Student: The target is the molybdopterin synthase sulfur carrier subunit from the Bacteroidota/Chlorobiota group.

Its sequence: MKITLRLFSVARDLAGFREQTMEIPAGSRAANILEILQDRNPKFAEWQHAVRIAVNQEYVSNDHPLHDGDDVAVIPPVSGG

The starting nanobody, numbered sequentially along the chain: DVQLVESGGGLVQPGGSLRLSCAASGDTSNILVTGWYRQAPGKQRELVATIFKRGGLNYADSVKGRFTISRDNAKNTVYLQMNSLRPEDTAVYYCNAFVDIGLLNLRVYWGQGTLVTVSS

The two are predicted to dock like this:
Amino acid sequence: MKITLRLFSVARDLAGFREQTMEIPAGSRAANILEILQDRNPKFAEWQHAVRIAVNQEYVSNDHPLHDGDDVAVIPPVSGG
Amino acid sequence: DVQLVESGGGLVQPGGSLRLSCAASGDTSNILVTGWYRQAPGKQRELVATIFKRGGLNYADSVKGRFTISRDNAKNTVYLQMNSLRPEDTAVYYCNAFVDIGLLNLRVYWGQGTLVTVSS
Repeated sequence: MKITLRLFSVARDLAGFREQTMEIPAGSRAANILEILQDRNPKFAEWQHAVRIAVNQEYVSNDHPLHDGDDVAVIPPVSGG
Repeated sequence: DVQLVESGGGLVQPGGSLRLSCAASGDTSNILVTGWYRQAPGKQRELVATIFKRGGLNYADSVKGRFTISRDNAKNTVYLQMNSLRPEDTAVYYCNAFVDIGLLNLRVYWGQGTLVTVSS
């Protein structure tokens, strides 16, 4: 299935891109996006408990199932630190 | 490129068990997730289970509690242990792999499939 992955702030900086359409397995959940990002840049592990995932502009839990065409945003904490 | 070869299919009675293997070769270091799928005659291919490089697991509801996906990184092989098999599990089982070819541009590779028949 295809999703659009959008990265903001430090998540964008760590990944090296702002937005990507990507193919992932059907039945993938929001937590699996964090696993993929950690594999690309292990520094994501320092942020994994602080980032929030939004699917189609609504914050979701890590167990939230993803569907074809979902807009997935990775939103790190925005407060001054 | 990645090549995938499934094995372990066969004929088994209802209630029996089989273990499928998906051996990967080639540029395997960038495999992010490996999955098992099945296709019965006249039906669409459906997800059975996935395993992510960092350990995340997903299962179809129809196989939860009966099937277990696992991985041996030393052998570059992903397994599907199938227990309590039923006639409706009869299908060709395919493995696939999602490979990062750069900047999370994922390429999908498929095996050729292995037939599982569950019948008296």

Tutor: Every structure and effect on binding here is a model's prediction, presumably a reasonable guess, but not a measurement.

Student: What does L103K do in the binder's CDR3?

Tutor: Predicted affinity stays about the same, so the starting design stands. Leucine and lysine both hydrogen-bond to the target's Gln20 through their backbone, which may explain why the side chain matters little.

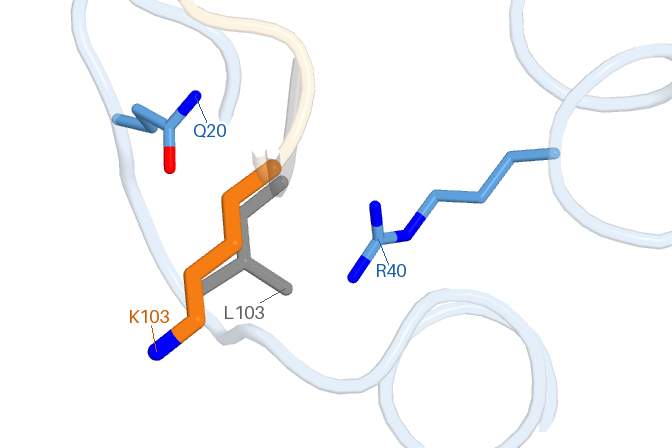
L103K beside the target's Gln20 and Arg40, with the old side chain gray, the new one orange and target residues blue. Here and below, any dashes link polar atoms that lie close in one sampled model; the text follows the consensus of the predictions, so the two can differ.

Student: What about G56N, in CDR2?

Tutor: It is expected to hurt, and is dropped. The backbone of Gly56 hydrogen-bonds to Glu35 on the target's helix. Asparagine rests against Glu35 but loses that bond, and a new backbone bond from the binder's Leu104 to the target's Gln20 apparently does not compensate.

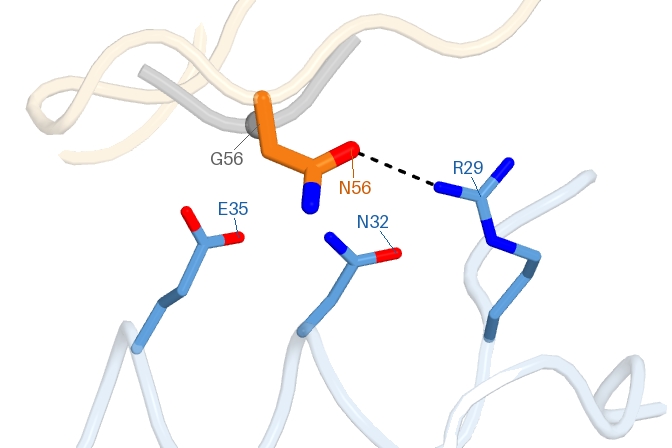
G56N with the target's Arg29, Asn32 and Glu35.

Student: And R54N, in the same loop?

Tutor: The binder is predicted to bind more weakly, so Arg54 stays. Arginine lies along the target's Glu35, Gln38 and Asp39 and hydrogen-bonds to Gln38. Asparagine manages only a bond to the backbone of Glu35, and the binder's Gly56 loses its own bond. A long, positive side chain seems better suited to this acidic stretch.

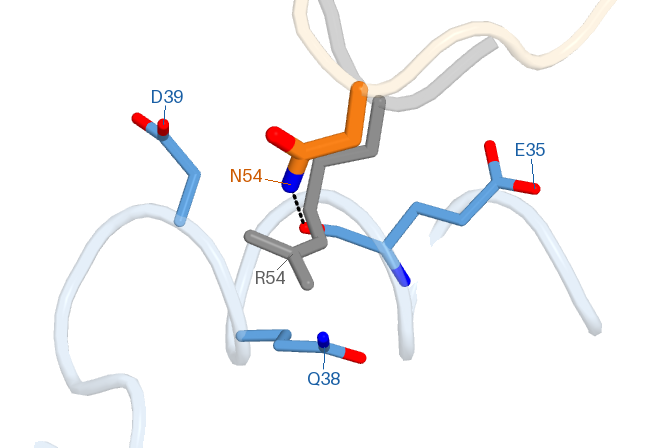
R54N with the target's Glu35, Gln38 and Asp39.

Student: What happens with L57T+L103K?

Tutor: Predicted affinity increases, and this becomes the best design so far. In CDR2, Leu57 grazes the target's Arg29, whereas threonine makes no lasting contact. Position 103 keeps its backbone bond to the target's Gln20. Since L103K alone is neutral, the gain may come from Thr57 or from the combination, but the contacts do not explain it.

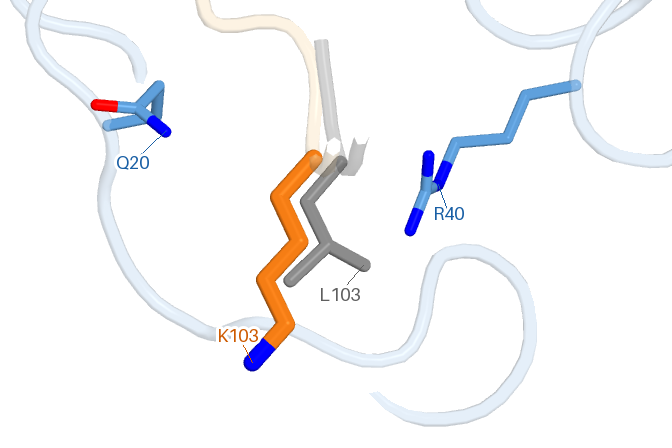
L103K with the target's Gln20 and Arg40.

Student: From that design, how does N58S+L104A fare?

Tutor: It is predicted to bind far worse, and the model cannot place the binder reliably, so neither edit is kept. Asn58 in CDR2 hydrogen-bonds to the target's Arg29 and Asn32, while Leu104 in CDR3 nestles against its Phe17, Met22 and Ile36. Shorter side chains could weaken both anchors, though their shares cannot be separated.

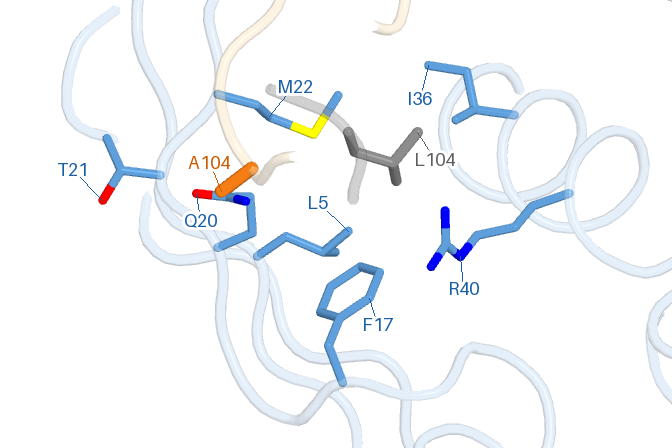
L104A, laid onto the earlier design's pose, with target residues including Phe17, Met22 and Ile36.

Student: What does G56Y do?

Tutor: Predicted affinity decreases sharply, and Gly56 stays. Tyrosine meets the target's Ala31 and Asn32 but gives up the backbone bond to Glu35. The binder's Arg54 also loses its close fit against Gln38 and Asp39, and its Thr50 leaves the target's Pro25. Both replacements here lose the same bond, suggesting that glycine lets the loop approach the helix closely.

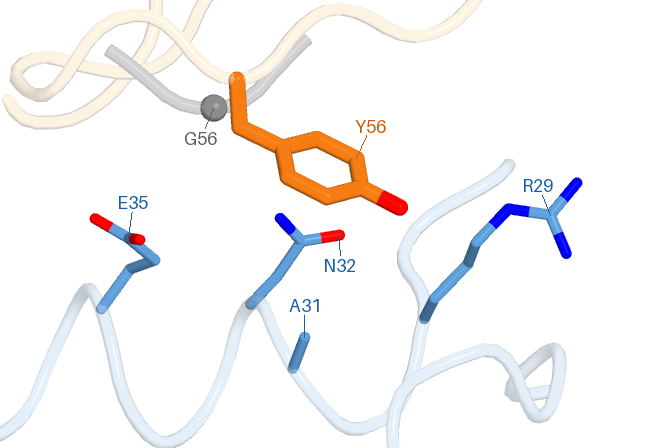
G56Y with the target's Arg29, Ala31, Asn32 and Glu35.

Student: How about L104E?

Tutor: That is predicted to be very harmful, and is discarded. Leucine's contacts with the target's Phe17, Met22 and Ile36 disappear, and glutamate merely brushes Gln20. A charge is costly to bury in such a hydrophobic patch, which probably explains the retreat. The binder's Asp100 also ends up near the target's Asp39, pairing like charges.

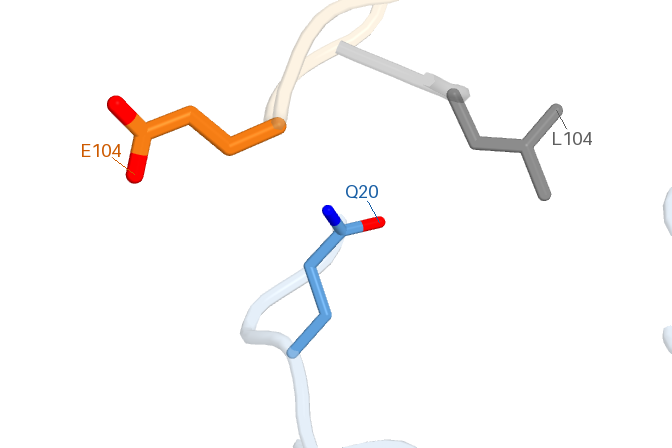
L104E beside the target's Gln20, with the old binder laid onto the new pose.

Student: And V33L+N58L?

Tutor: The pair is expected to hurt a great deal, so both are left behind. Position 33 in CDR1 touches the target's Pro25 with either side chain. Leu58 sits against the target's Ser28 and Asn32, but cannot form asparagine's hydrogen bonds to Arg29 and Asn32. That is a plausible cause, although the larger Leu33 may contribute.

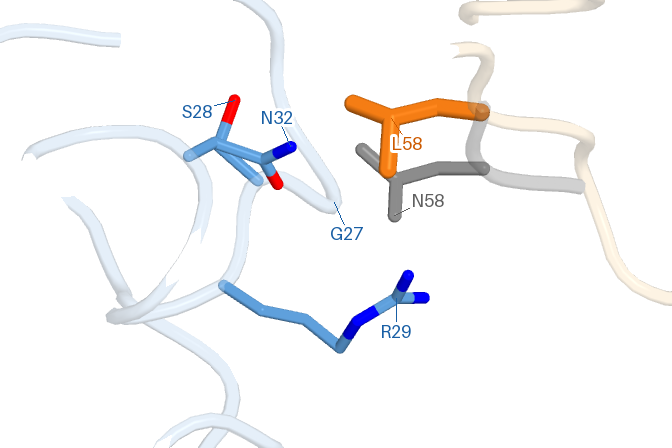
N58L with the target's Gly27, Ser28, Arg29 and Asn32.

Student: What comes of K53R+K103L?

Tutor: It is predicted to be harmless, with no clear gain, so the best design so far is unchanged. Arginine at 53 in CDR2 preserves lysine's salt bridge to the target's Asp39. Leu103 keeps the backbone bond to Gln20 and touches the target's Phe17. Both positions appear to tolerate swaps that preserve their polar interactions.

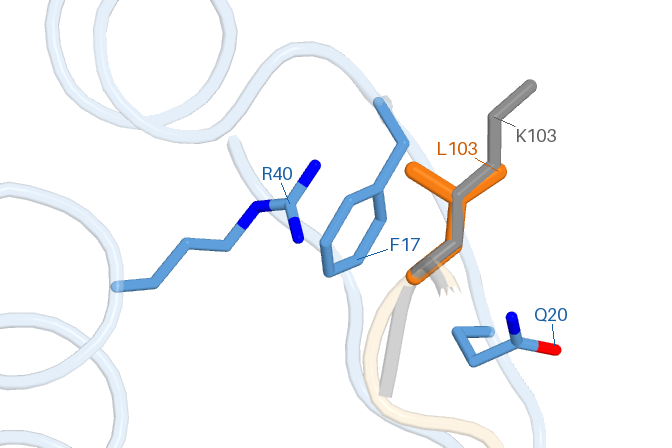
K103L with the target's Phe17, Gln20 and Arg40.

Student: What about F98Y+R107K, both in CDR3?

Tutor: This is predicted to bind more tightly, and both edits carry forward. Tyrosine covers the target's Glu23, Ile24 and Pro25, as phenylalanine does, while position 107 has no regular contact either way. Elsewhere, the binder's Phe52 gains contact with the target's Glu35, and its Leu106 with Met22. The fit may be snugger overall, but neither edit can take the credit alone.

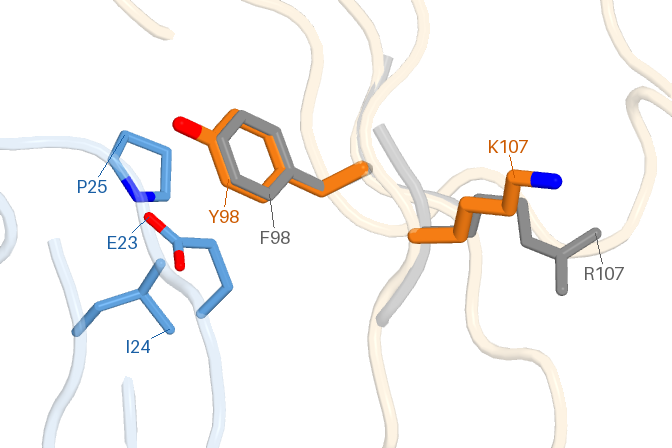
F98Y+R107K with the target's Glu23, Ile24 and Pro25.

Student: What does Y98L do to that design?

Tutor: Predicted affinity decreases steeply, so Tyr98 remains. Leucine only skims the target's Glu23, Ile24 and Pro25. The binder's Phe52, Lys103 and Leu106 also lose contact with the target's Glu35, Phe17 and Met22, respectively. Hydrophobicity alone seems insufficient here: a broad aromatic ring probably covers this strand and proline better.

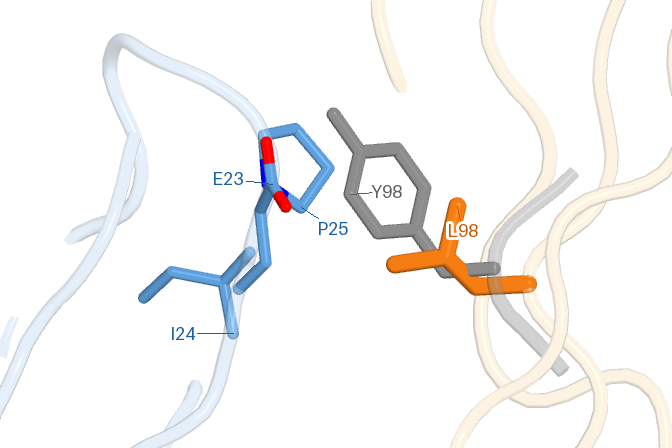
Y98L with the target's Glu23, Ile24 and Pro25.

Student: And G55A+Y98F?

Tutor: That variant is predicted to bind much more weakly, and is set aside. Phenylalanine keeps the ring's contacts with the target's Glu23, Ile24 and Pro25. In CDR2, Ala55 loses glycine's light touch on the target's Glu35, and the binder's Phe52 and Gly56 lose their interactions with it too. I suspect the added methyl disturbs the turn, but this step does not isolate it.

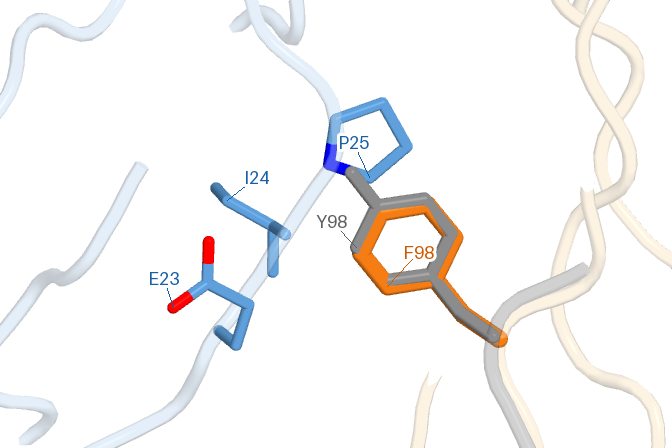
Y98F with the target's Glu23, Ile24 and Pro25.

Student: How does T34V, in CDR1, turn out?

Tutor: It is expected to help, and joins the best design so far. Neither residue makes sustained contact with the target, so the interface offers no explanation. Valine replaces threonine's hydroxyl with a methyl, which might steady the binder internally, though that is speculation.

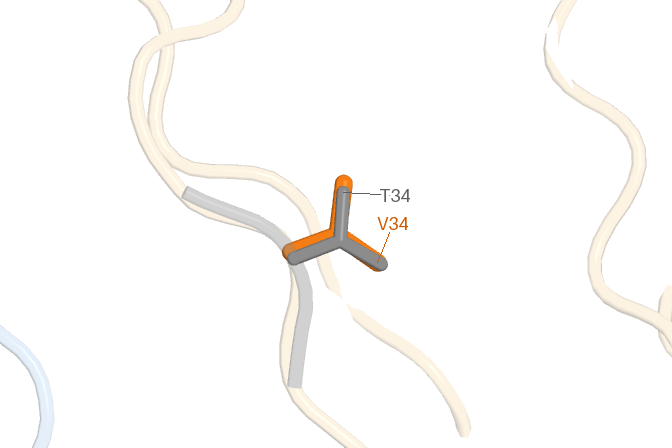
T34V, with no target residue near enough to be drawn.

Student: What about I101E+N105R, in CDR3?

Tutor: Predicted affinity is essentially unchanged, and the edits are not adopted. Position 101 has no stable contact before or after, and position 105 just grazes the target's Gln20 in both forms. The new charges probably face solvent, where they cost and contribute little.

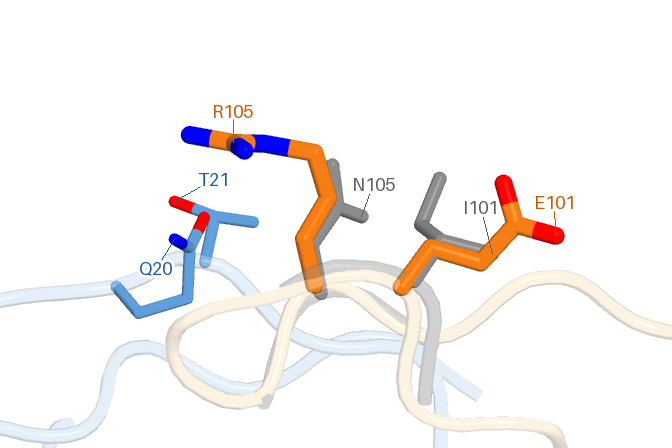
I101E+N105R with the target's Gln20 and Thr21.

Student: What happens with R54K+D100W?

Tutor: Together they are predicted to be very harmful, so neither stays. Of arginine's contacts, Lys54 retains only a touch on the target's Gln38, without the hydrogen bond. In CDR3, Asp100 has a salt bridge to the target's Arg40, which tryptophan trades for contact with Ile36 and Arg40 and a hydrogen bond to Asp39. The binder's Lys103 also loses its hold on the target's Phe17 and Gln20. The new contacts apparently fall short of replacing the old, and either edit could be responsible.

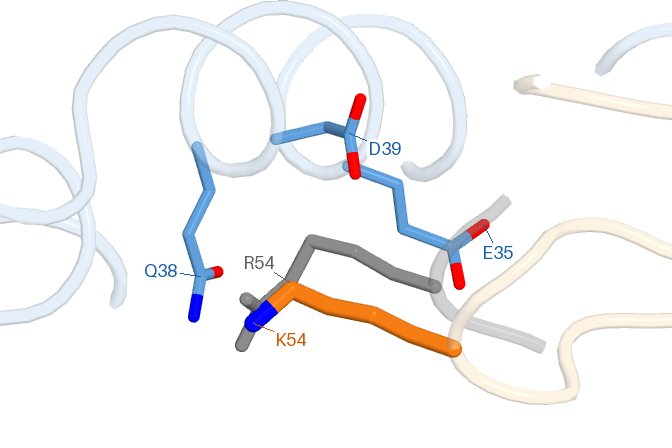
R54K with the target's Glu35, Gln38 and Asp39.

Student: And F52L+L104V?

Tutor: It is predicted to bind far worse, with no trustworthy bound arrangement, and is dropped. Phe52 in CDR2 lies against Asn32, Glu35 and Ile36 of the target's helix, and Leu104 against its Phe17, Met22 and Ile36. Both replacements are hydrophobic but smaller, so they may leave gaps on either side of Ile36. Which matters more is unresolved.

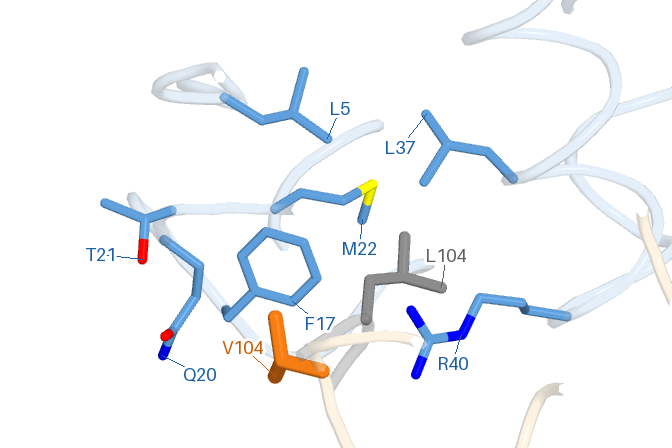
L104V with target residues including Leu5, Phe17, Met22 and Leu37.

Student: How does R54H fare?

Tutor: Predicted affinity decreases greatly, and Arg54 is retained. Histidine hardly reaches the target's Glu35, Gln38 and Asp39, and it lacks the hydrogen bond to Gln38. Asparagine and lysine miss that bond too, so arginine's combination of length, charge and hydrogen-bond donors seems to be what suits this site.

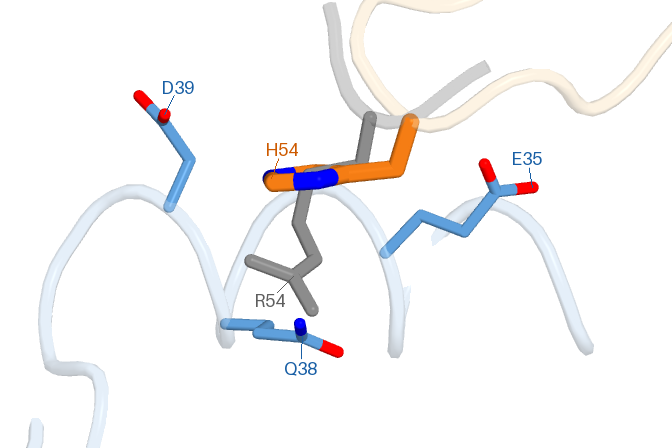
R54H with the target's Glu35, Gln38 and Asp39.

Student: What does G102P do in CDR3?

Tutor: It is expected to hurt badly, so glycine stays. Gly102 only brushes the target's Gln20, and proline loses even that. More tellingly, the binder's Lys103 leaves the target's Phe17, its Leu104 leaves Ile36, and its Phe52 leaves Glu35. Proline's rigid backbone probably reshapes the loop that positions Leu104.

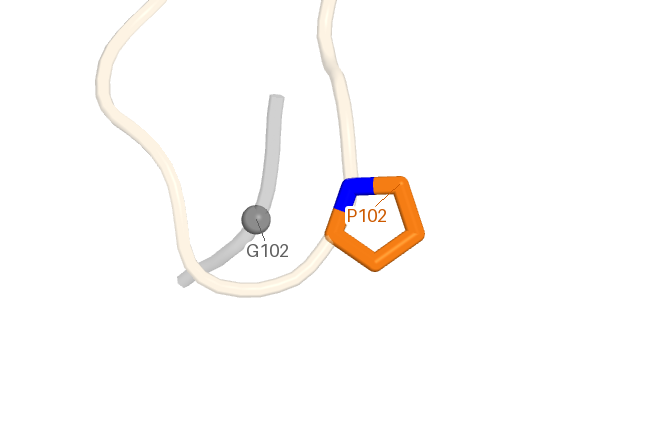
G102P, with no target residue near enough to be drawn.

Student: Which design comes out best overall?

Tutor: The one carrying T34V+L57T+F98Y+L103K+R107K. It is predicted to bind far better than the starting nanobody, and its interface is modelled with confidence.

Its sequence: DVQLVESGGGLVQPGGSLRLSCAASGDTSNILVVGWYRQAPGKQRELVATIFKRGGTNYADSVKGRFTISRDNAKNTVYLQMNSLRPEDTAVYYCNAYVDIGKLNLKVYWGQGTLVTVSS

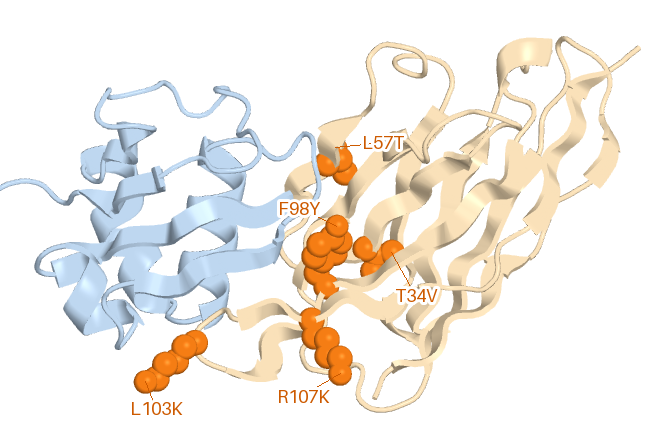
The final complex, with the target pale blue, the binder pale orange and side chains that differ from the start as orange spheres.

Student: So what does this target want from a binder?

Tutor: The predictions favor nonpolar side chains of the right size on its hydrophobic surfaces. Binder position 104 suits leucine, against the target's Phe17, Met22 and Ile36, with Leu106 alongside on Met22. Position 98 suits an aromatic ring, tyrosine in the best design, over Glu23, Ile24 and Pro25. The binder's Phe52 covers the helix, while its Val33 and Thr50 flank the target's Pro25.

Around these, the predictions favor matched polar partners: Arg54 for the target's Glu35, Gln38 and Asp39, and lysine or arginine at 53 for Asp39. Asn58 for the target's Arg29 and Asn32, and Asp100 for its Arg40, also look worth keeping, though they change only in paired edits. Glycine is favored at binder positions 56 and 102, and possibly 55. Positions 101, 103 and 105 appear tolerant, and edits away from the contacts, such as T34V, can still raise predicted affinity.

The changes to avoid, by these predictions, are putting a charge like glutamate at 104, shrinking the hydrophobic anchors, replacing Arg54, and crowding or stiffening the glycine turns.